Interviewer: What is the target, and where does the binder sit?

Designer: It is a HutD family protein from Acetobacteraceae, and a 71-residue minibinder lies against a patch of its strands and loops. All structures and outcomes here are computed, not measured in an assay.

Interviewer: The target sequence is: MHLHHADLTISPWRNGAGRKADVVGGPGWLITFAWVDRDAEFSNFAGQDRTITLIEGEGFTLDFEDQPPLVLDTPLQPRWFDGAWPARCRLHGSPSMVLNAISDRAQWRHTVERRIPGPDDTGFAILLEAAGPDYRRLDAVSLPAPVNVPCIVIRFDPRA

The starting binder is: MSEKAQKLIYKFLEKYLKSLKYEDYEELVRVIYLAALLEFPDAPNEEEIKKFVDKYVDGYLKFREKIEDIQ

Predicted complex (target, then binder):
Amino acid sequence: MHLHHADLTISPWRNGAGRKADVVGGPGWLITFAWVDRDAEFSNFAGQDRTITLIEGEGFTLDFEDQPPLVLDTPLQPRWFDGAWPARCRLHGSPSMVLNAISDRAQWRHTVERRIPGPDDTGFAILLEAAGPDYRRLDAVSLPAPVNVPCIVIRFDPRA
Amino acid sequence: MSEKAQKLIYKFLEKYLKSLKYEDYEELVRVIYLAALLEFPDAPNEEEIKKFVDKYVDGYLKFREKIEDIQ
């Protein structure tokens, strides 16, 4: 798999507060880009593990009912939260773009790391910079791939 | 054998092209084929591959809808 970021299909959220683009997914797991354009409430469902990484913009805060807030303002640092937690998103300023890794906890465990992929790695990588003429910033690839640059590396491993 | 199965996966994925938006389907076919090997320890026939691809994509789209209905 190799998907150019420019070829993503961007569509609005139902409430109009943001936009989204699917990268790749399967039964019980999904990788997306999302753009948060305005403050919005997140309604979530049980059994969801969710890790977000700020890619562009000033970031935002997720306010939860019974958990400490998640302050997402450090670029390229993956942050996990439980997707069942009711959340209100408050932008710190202009719109922000994030990378989402989302999975059904009963079926999958996922990991999200910022690193350079190795030749024996499996999973998916989102390029943080160009890797020669064929691989552009924010392209998505399945691993292994001939990319020797910093990426967000995402794995979905089945639970036993 | 495995080339035949991969070609069948390509064939059955074509109707989902707009929904999946992959530039290179060969890698996606490999991922689906590996998942099919977990489901079918022996080499699957054409009908088994078709059902598996349909079920895989249906499960993906249903999960995507749950996430998108958050907003």

How do they meet?

Designer: Through the binder's helix 3 and tail. Its Y56 and Y60 cover target G25 through P27, F63 lies among target W29, L30, F45 and I102, and R64, E68 and D69 form salt bridges with target D22, K20 and R14, respectively.

Interviewer: Taking that as the working design, would the substitution Y60->V make predicted binding worse or better?

Designer: Worse. The helix 3 tyrosine covers target G25 and G26 and hydrogen-bonds to D22. Valine yields no reliable pose, perhaps because it lacks both ring and hydroxyl.

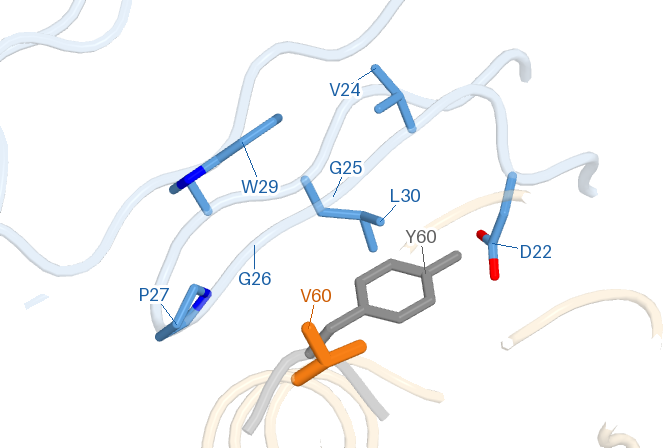
Y60->V near target D22, G25 and G26, with the old side chain gray, the new one orange and target residues blue. In every panel, a dashed line is a polar contact in that particular model; the text goes by what most predictions agree on, which may be fewer bonds.

Interviewer: What is the modelled outcome of F63->H with R64->A?

Designer: A reduction, with no dependable placement. Helix 3 gives up a hydrophobic ring against target W29 and L30 and its salt bridge to D22. Either could matter.

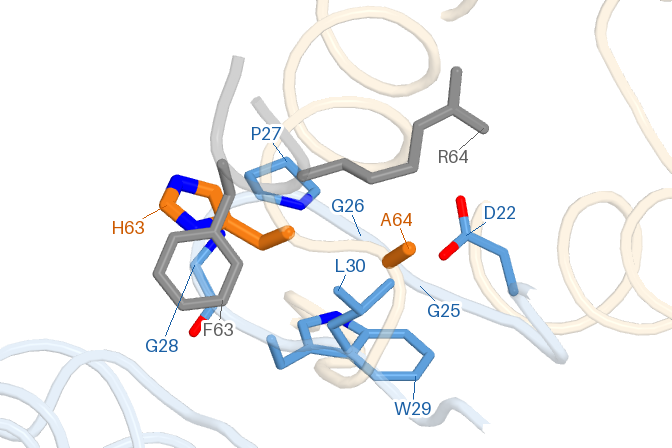
F63->H and R64->A laid onto the earlier pose, near target D22, W29 and L30.

Interviewer: Would one expect G59->F to bind less well than the working design?

Designer: Yes, the prediction is weaker binding. This helix 3 glycine just grazes target P27 and G28. There may be no room for a ring, though the variant's pose is uncertain.

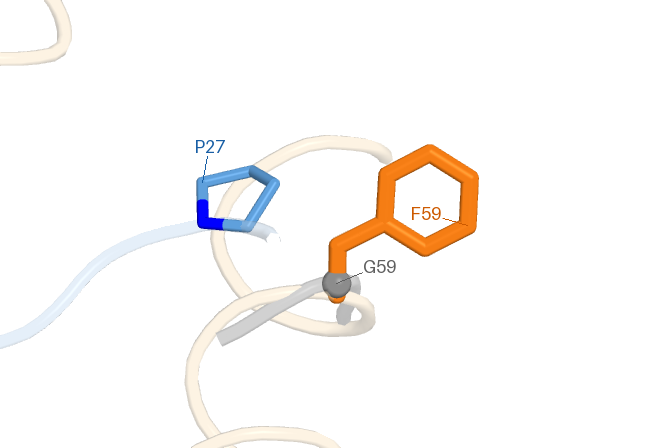
G59->F laid onto the earlier pose, beside target P27.

Interviewer: True or false: E23->D with I70->Q costs predicted binding.

Designer: True, and the pose becomes doubtful. Of these loop residues, E23 has no lasting contact, while I70 rests on target S43 and N44. Losing that packing is a plausible cause, but it isn't isolated.

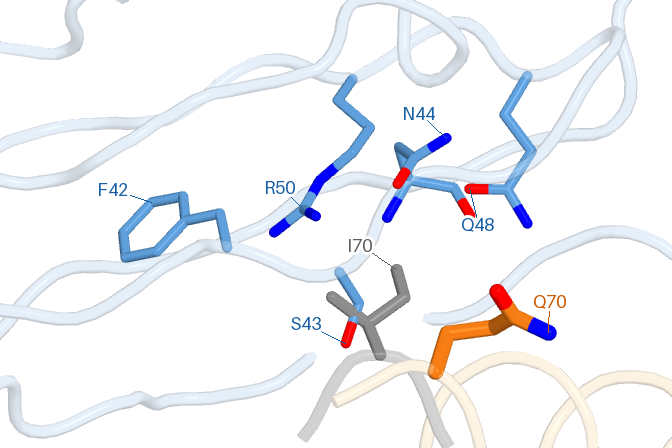
I70->Q near target S43 and N44.

Interviewer: Would A35->Y be worth keeping?

Designer: Yes, predicted binding improves, so it joins the working design. Alanine on helix 2 has no steady partner, whereas tyrosine reaches target W29 and W108 and hydrogen-bonds to the F156 backbone. A ring with a polar tip seems suited to this aromatic patch. Binder E27 and V31 also engage the target's N-terminus, although Y60 loses its bond to target D22.

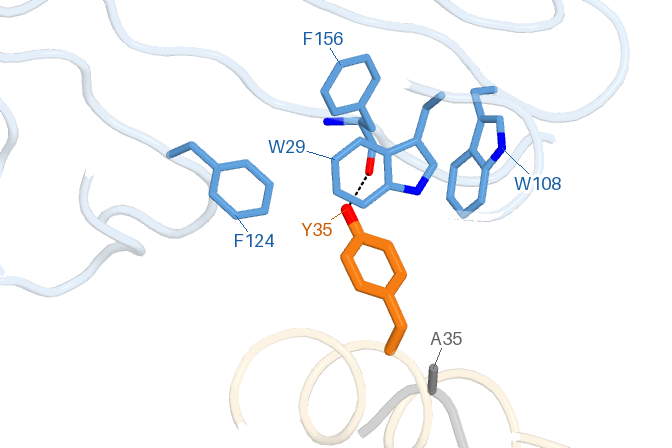
A35->Y among target W29, W108, F124 and F156.

Interviewer: Quick check on E65->M: gain, loss or wash?

Designer: A predicted wash, so it isn't kept. Neither side chain at this helix 3 position consistently meets the target.

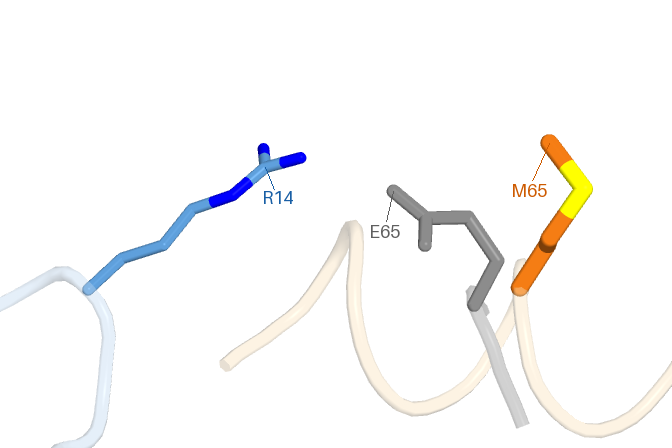
E65->M shown with target R14.

Interviewer: Would K21->Y with E27->F make predicted binding worse or better?

Designer: Better, and both carry forward. On helix 2, E27 hydrogen-bonds to the backbone of target M1 and H2. Phenylalanine trades those bonds for broader packing, including target L3, V24, F124 and V141, a greasy surface that plausibly prefers a ring. The loop's new Y21 also touches target T9, so credit can't be divided here.

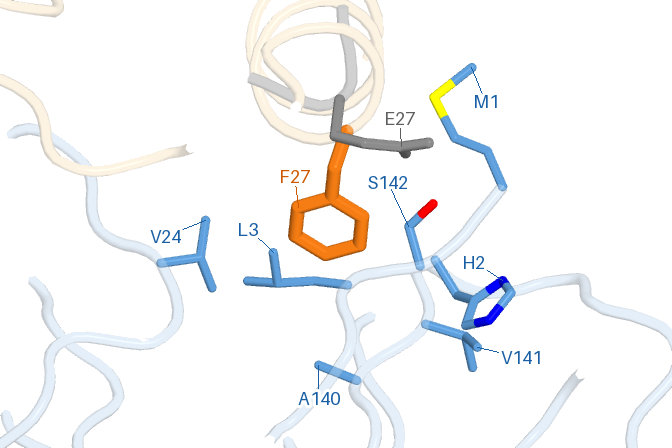
E27->F near target H2, L3, V24 and V141.

Interviewer: What is the computed outcome of Y60->W?

Designer: A large reduction. Tryptophan still covers target G25 and G26 and adds L30, but the binder shifts, and its F27 leaves target H2, L3 and V141. The bigger ring may disturb the fit elsewhere.

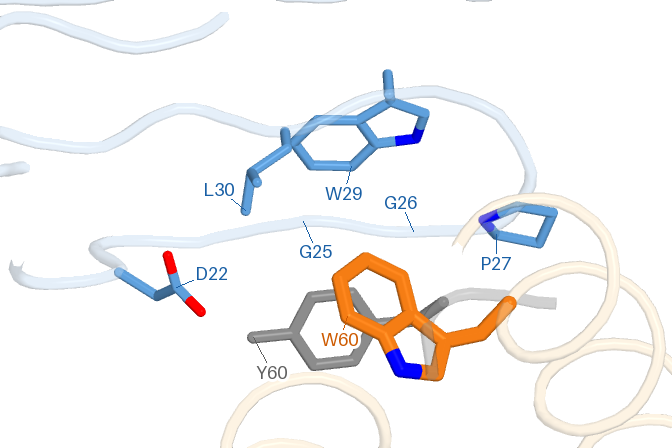
Y60->W near target G25, G26 and L30.

Interviewer: Is the Y35->A variant predicted to bind less well than the working design?

Designer: Yes, it is predicted to bind far less well. Contacts with target W29, W108 and F156 vanish, the pose moves, and binder F27 slips off target H2, L3 and V141. This suggests the tyrosine anchors helix 2.

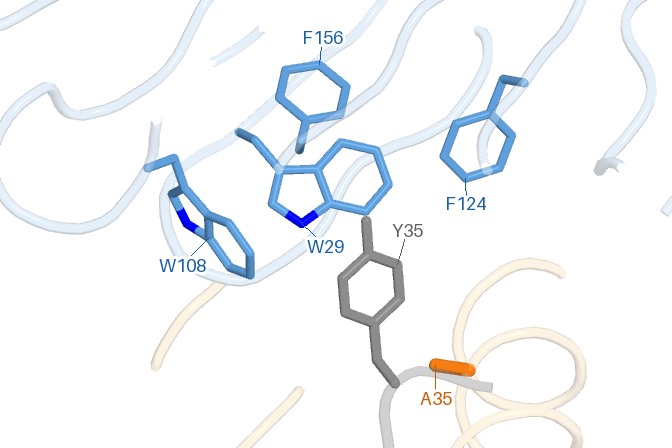
Y35->A among target W29, W108 and F156.

Interviewer: True or false: Y56->G with K66->A costs modelled binding.

Designer: True, the predicted loss is large, and no clear pose emerges. Y56 covers target G25 through P27 and bonds to the G25 backbone, while K66 leans on target F45. Both side chains are cut back, and glycine may also loosen helix 3.

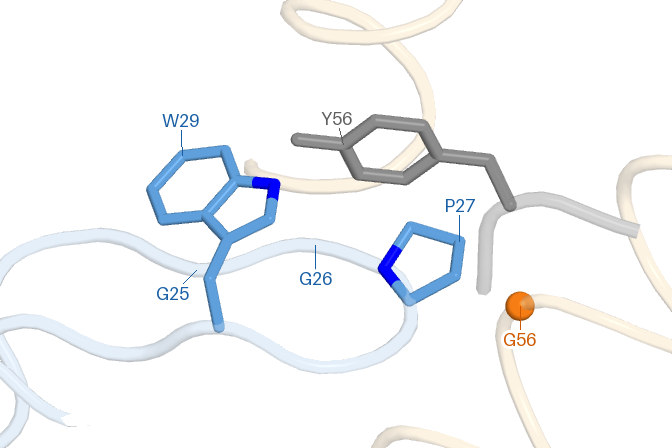
Y56->G beside target G25, G26 and P27.

Interviewer: Would F27->L, Y56->L and F63->Q be worth adopting together?

Designer: No, modelled binding declines sharply, with no trustworthy placement. The rings facing target V24, P27 and W29 all go at once, so this trial can't say which matters most.

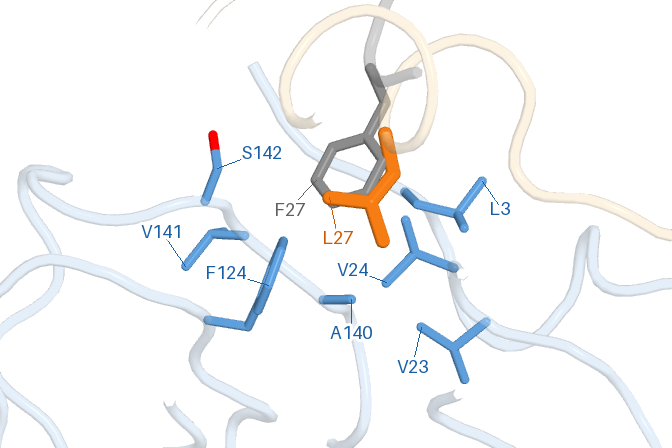
F27->L laid onto the earlier pose, near target L3, V24 and V141.

Interviewer: G59->A with Q71->E: gain, loss or wash?

Designer: A large predicted loss, leaving the pose unresolved. Alanine may crowd target G26 through G28, which glycine only brushes. Terminal Q71 touches target N15 and pairs backbones with S43. Glutamate could do that too but adds charge, so the cause stays open.

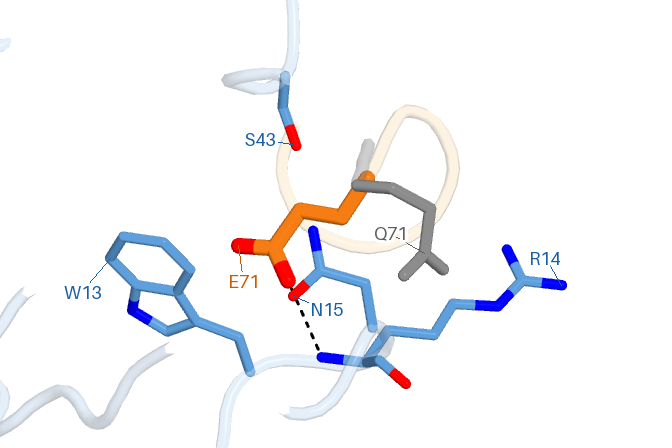
Q71->E near target R14, N15 and S43.

Interviewer: Would Y21->W, F27->Y and Y35->H make predicted binding worse or better?

Designer: Far worse, with no settled pose. The original rings meet target T9, the L3 patch and the W29 patch, respectively. Apparently being aromatic isn't enough for at least one of these positions.

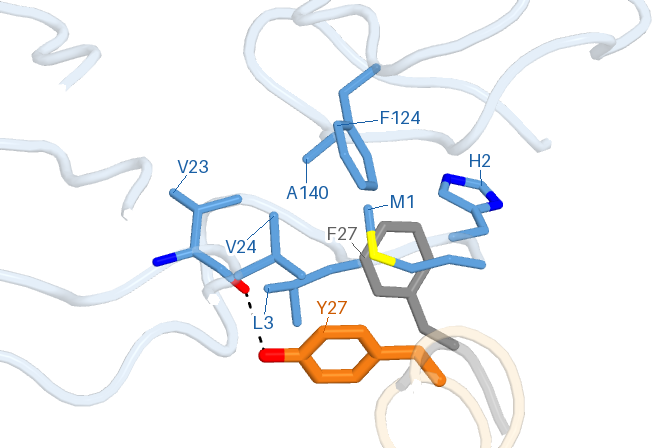
F27->Y near target L3, V24 and F124.

Interviewer: What is the predicted outcome of E26->S with F27->Y?

Designer: A reduction. Serine drops E26's contact with target M1, and tyrosine touches only target M1 and L3, leaving V24, F124 and V141. Its hydroxyl may be unwelcome on that nonpolar surface, though both helix 2 substitutions could contribute.

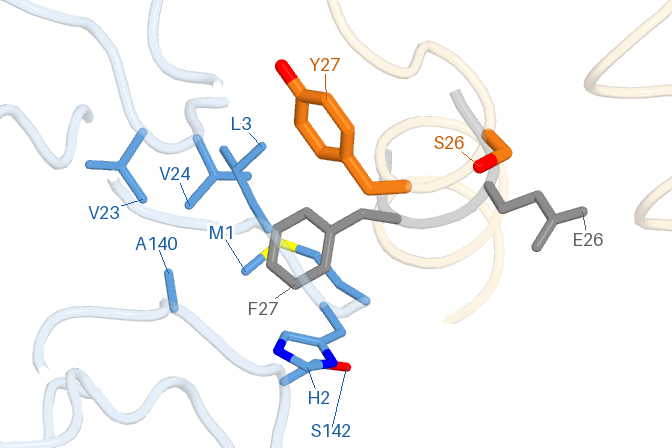
F27->Y and E26->S near target M1, L3 and V24.

Interviewer: Would one expect F63->Y with Q71->N to bind less well?

Designer: No, better binding is expected, and both enter the working design. Y63 keeps target G28 and W29 and exchanges other packing for a hydrogen bond to Q48. N71 leaves target N15 for W13 and F42, with hydrogen bonds involving E41, S43 and R50. Either residue's new polar partners could explain the gain.

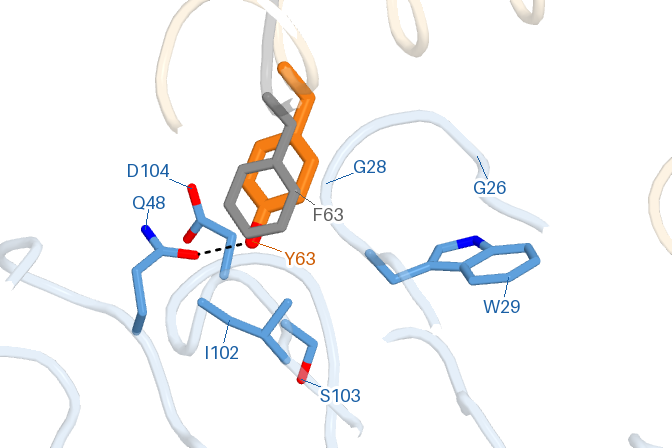
F63->Y near target G28, W29 and Q48.

Interviewer: True or false: E26->Q, V31->F and Y35->L together cost predicted binding.

Designer: True, modelled binding falls steeply. Positions 26 and 35 lose their contacts. V31 fits against target V24, W29 and F124, but phenylalanine keeps only W29, and binder F27 loses packing too. Helix 2 appears to lose much of its grip.

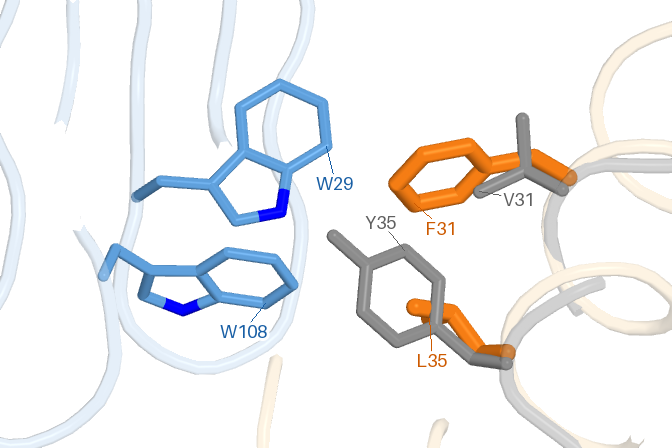
V31->F and Y35->L near target W29 and W108, with the old binder laid onto the new pose.

Interviewer: Would Y21->K, I67->L and E68->A be worth keeping?

Designer: Yes, predicted binding improves, and all are kept. Position 21 now has no steady contact either way. On helix 3, L67 adds target I102 to L30 and F45, perhaps because its branching fits better. A68 merely grazes target K20, losing a backbone hydrogen bond. Elsewhere, binder Y22 gains target V23 and binder E23 gains target L8 and T9, while R64's salt bridge goes. No single substitution can claim the gain.

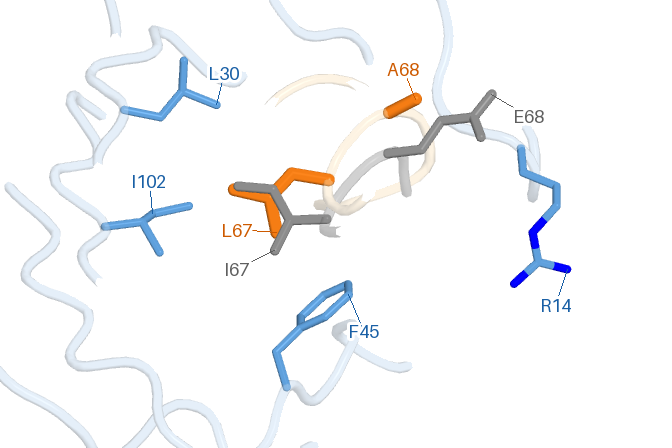
I67->L and E68->A near target L30, F45 and I102.

Interviewer: R30->N: gain, loss or wash?

Designer: A computed loss. From helix 2, arginine hydrogen-bonds to target S142 and the P144 backbone. Asparagine keeps S142 and touches target M1 but seems too short for P144. Binder Y22 and E23 also lose their new contacts.

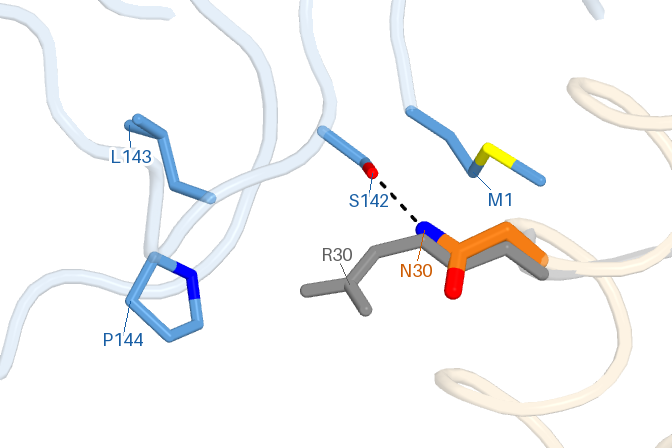
R30->N near target M1, S142 and P144.

Interviewer: Would R30->N with L34->I be worse or better than the working design?

Designer: Worse, as modelled, with the same contacts lost. Binder L34 only skims target S142 and L143, and isoleucine skims just S142, offering no evident compensation.

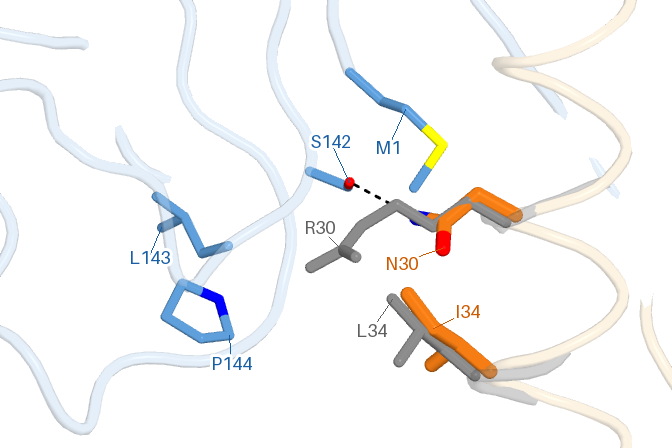
R30->N and L34->I near target S142, L143 and P144.

Interviewer: Which design comes out best overall?

Designer: The one carrying E27->F, A35->Y, F63->Y, I67->L, E68->A and Q71->N, with position 21 back to lysine. It is predicted to bind far better than the start, through a confidently modelled interface.

Its sequence is: MSEKAQKLIYKFLEKYLKSLKYEDYEFLVRVIYLYALLEFPDAPNEEEIKKFVDKYVDGYLKYREKLADIN

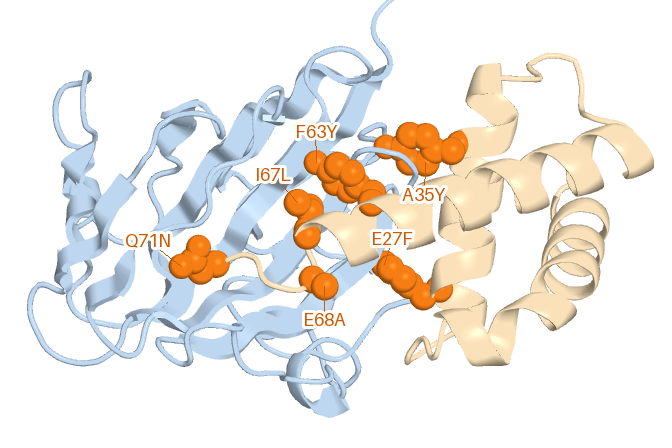
The final complex, with the target pale blue, the binder pale orange and side chains that differ from the start as orange spheres.

Interviewer: So what does this target want from a binder?

Designer: The predictions favor well-fitted rings on both contacting helices. On helix 2, that means phenylalanine at 27 against target L3, V24 and V141, and tyrosine at 35 against target W29 and W108, bonding to the F156 backbone. Between them sit a compact V31 and a long hydrogen-bond donor, R30.

On helix 3, they favor tyrosines at 56 and 60 over the target's glycine-rich stretch, with glycine at 59. Y63 reaching target Q48, nonpolar L67 and I70 against target F45 and I102, and a hydrogen-bonding N71 complete that side, though these, like Y56, are judged only in combined substitutions.

They disfavor bulk at 59, valine or tryptophan at 60, shortening R30 to asparagine and removing the ring at 35. Combinations that put a hydroxyl on F27 or strip rings from helix 3 also fare poorly.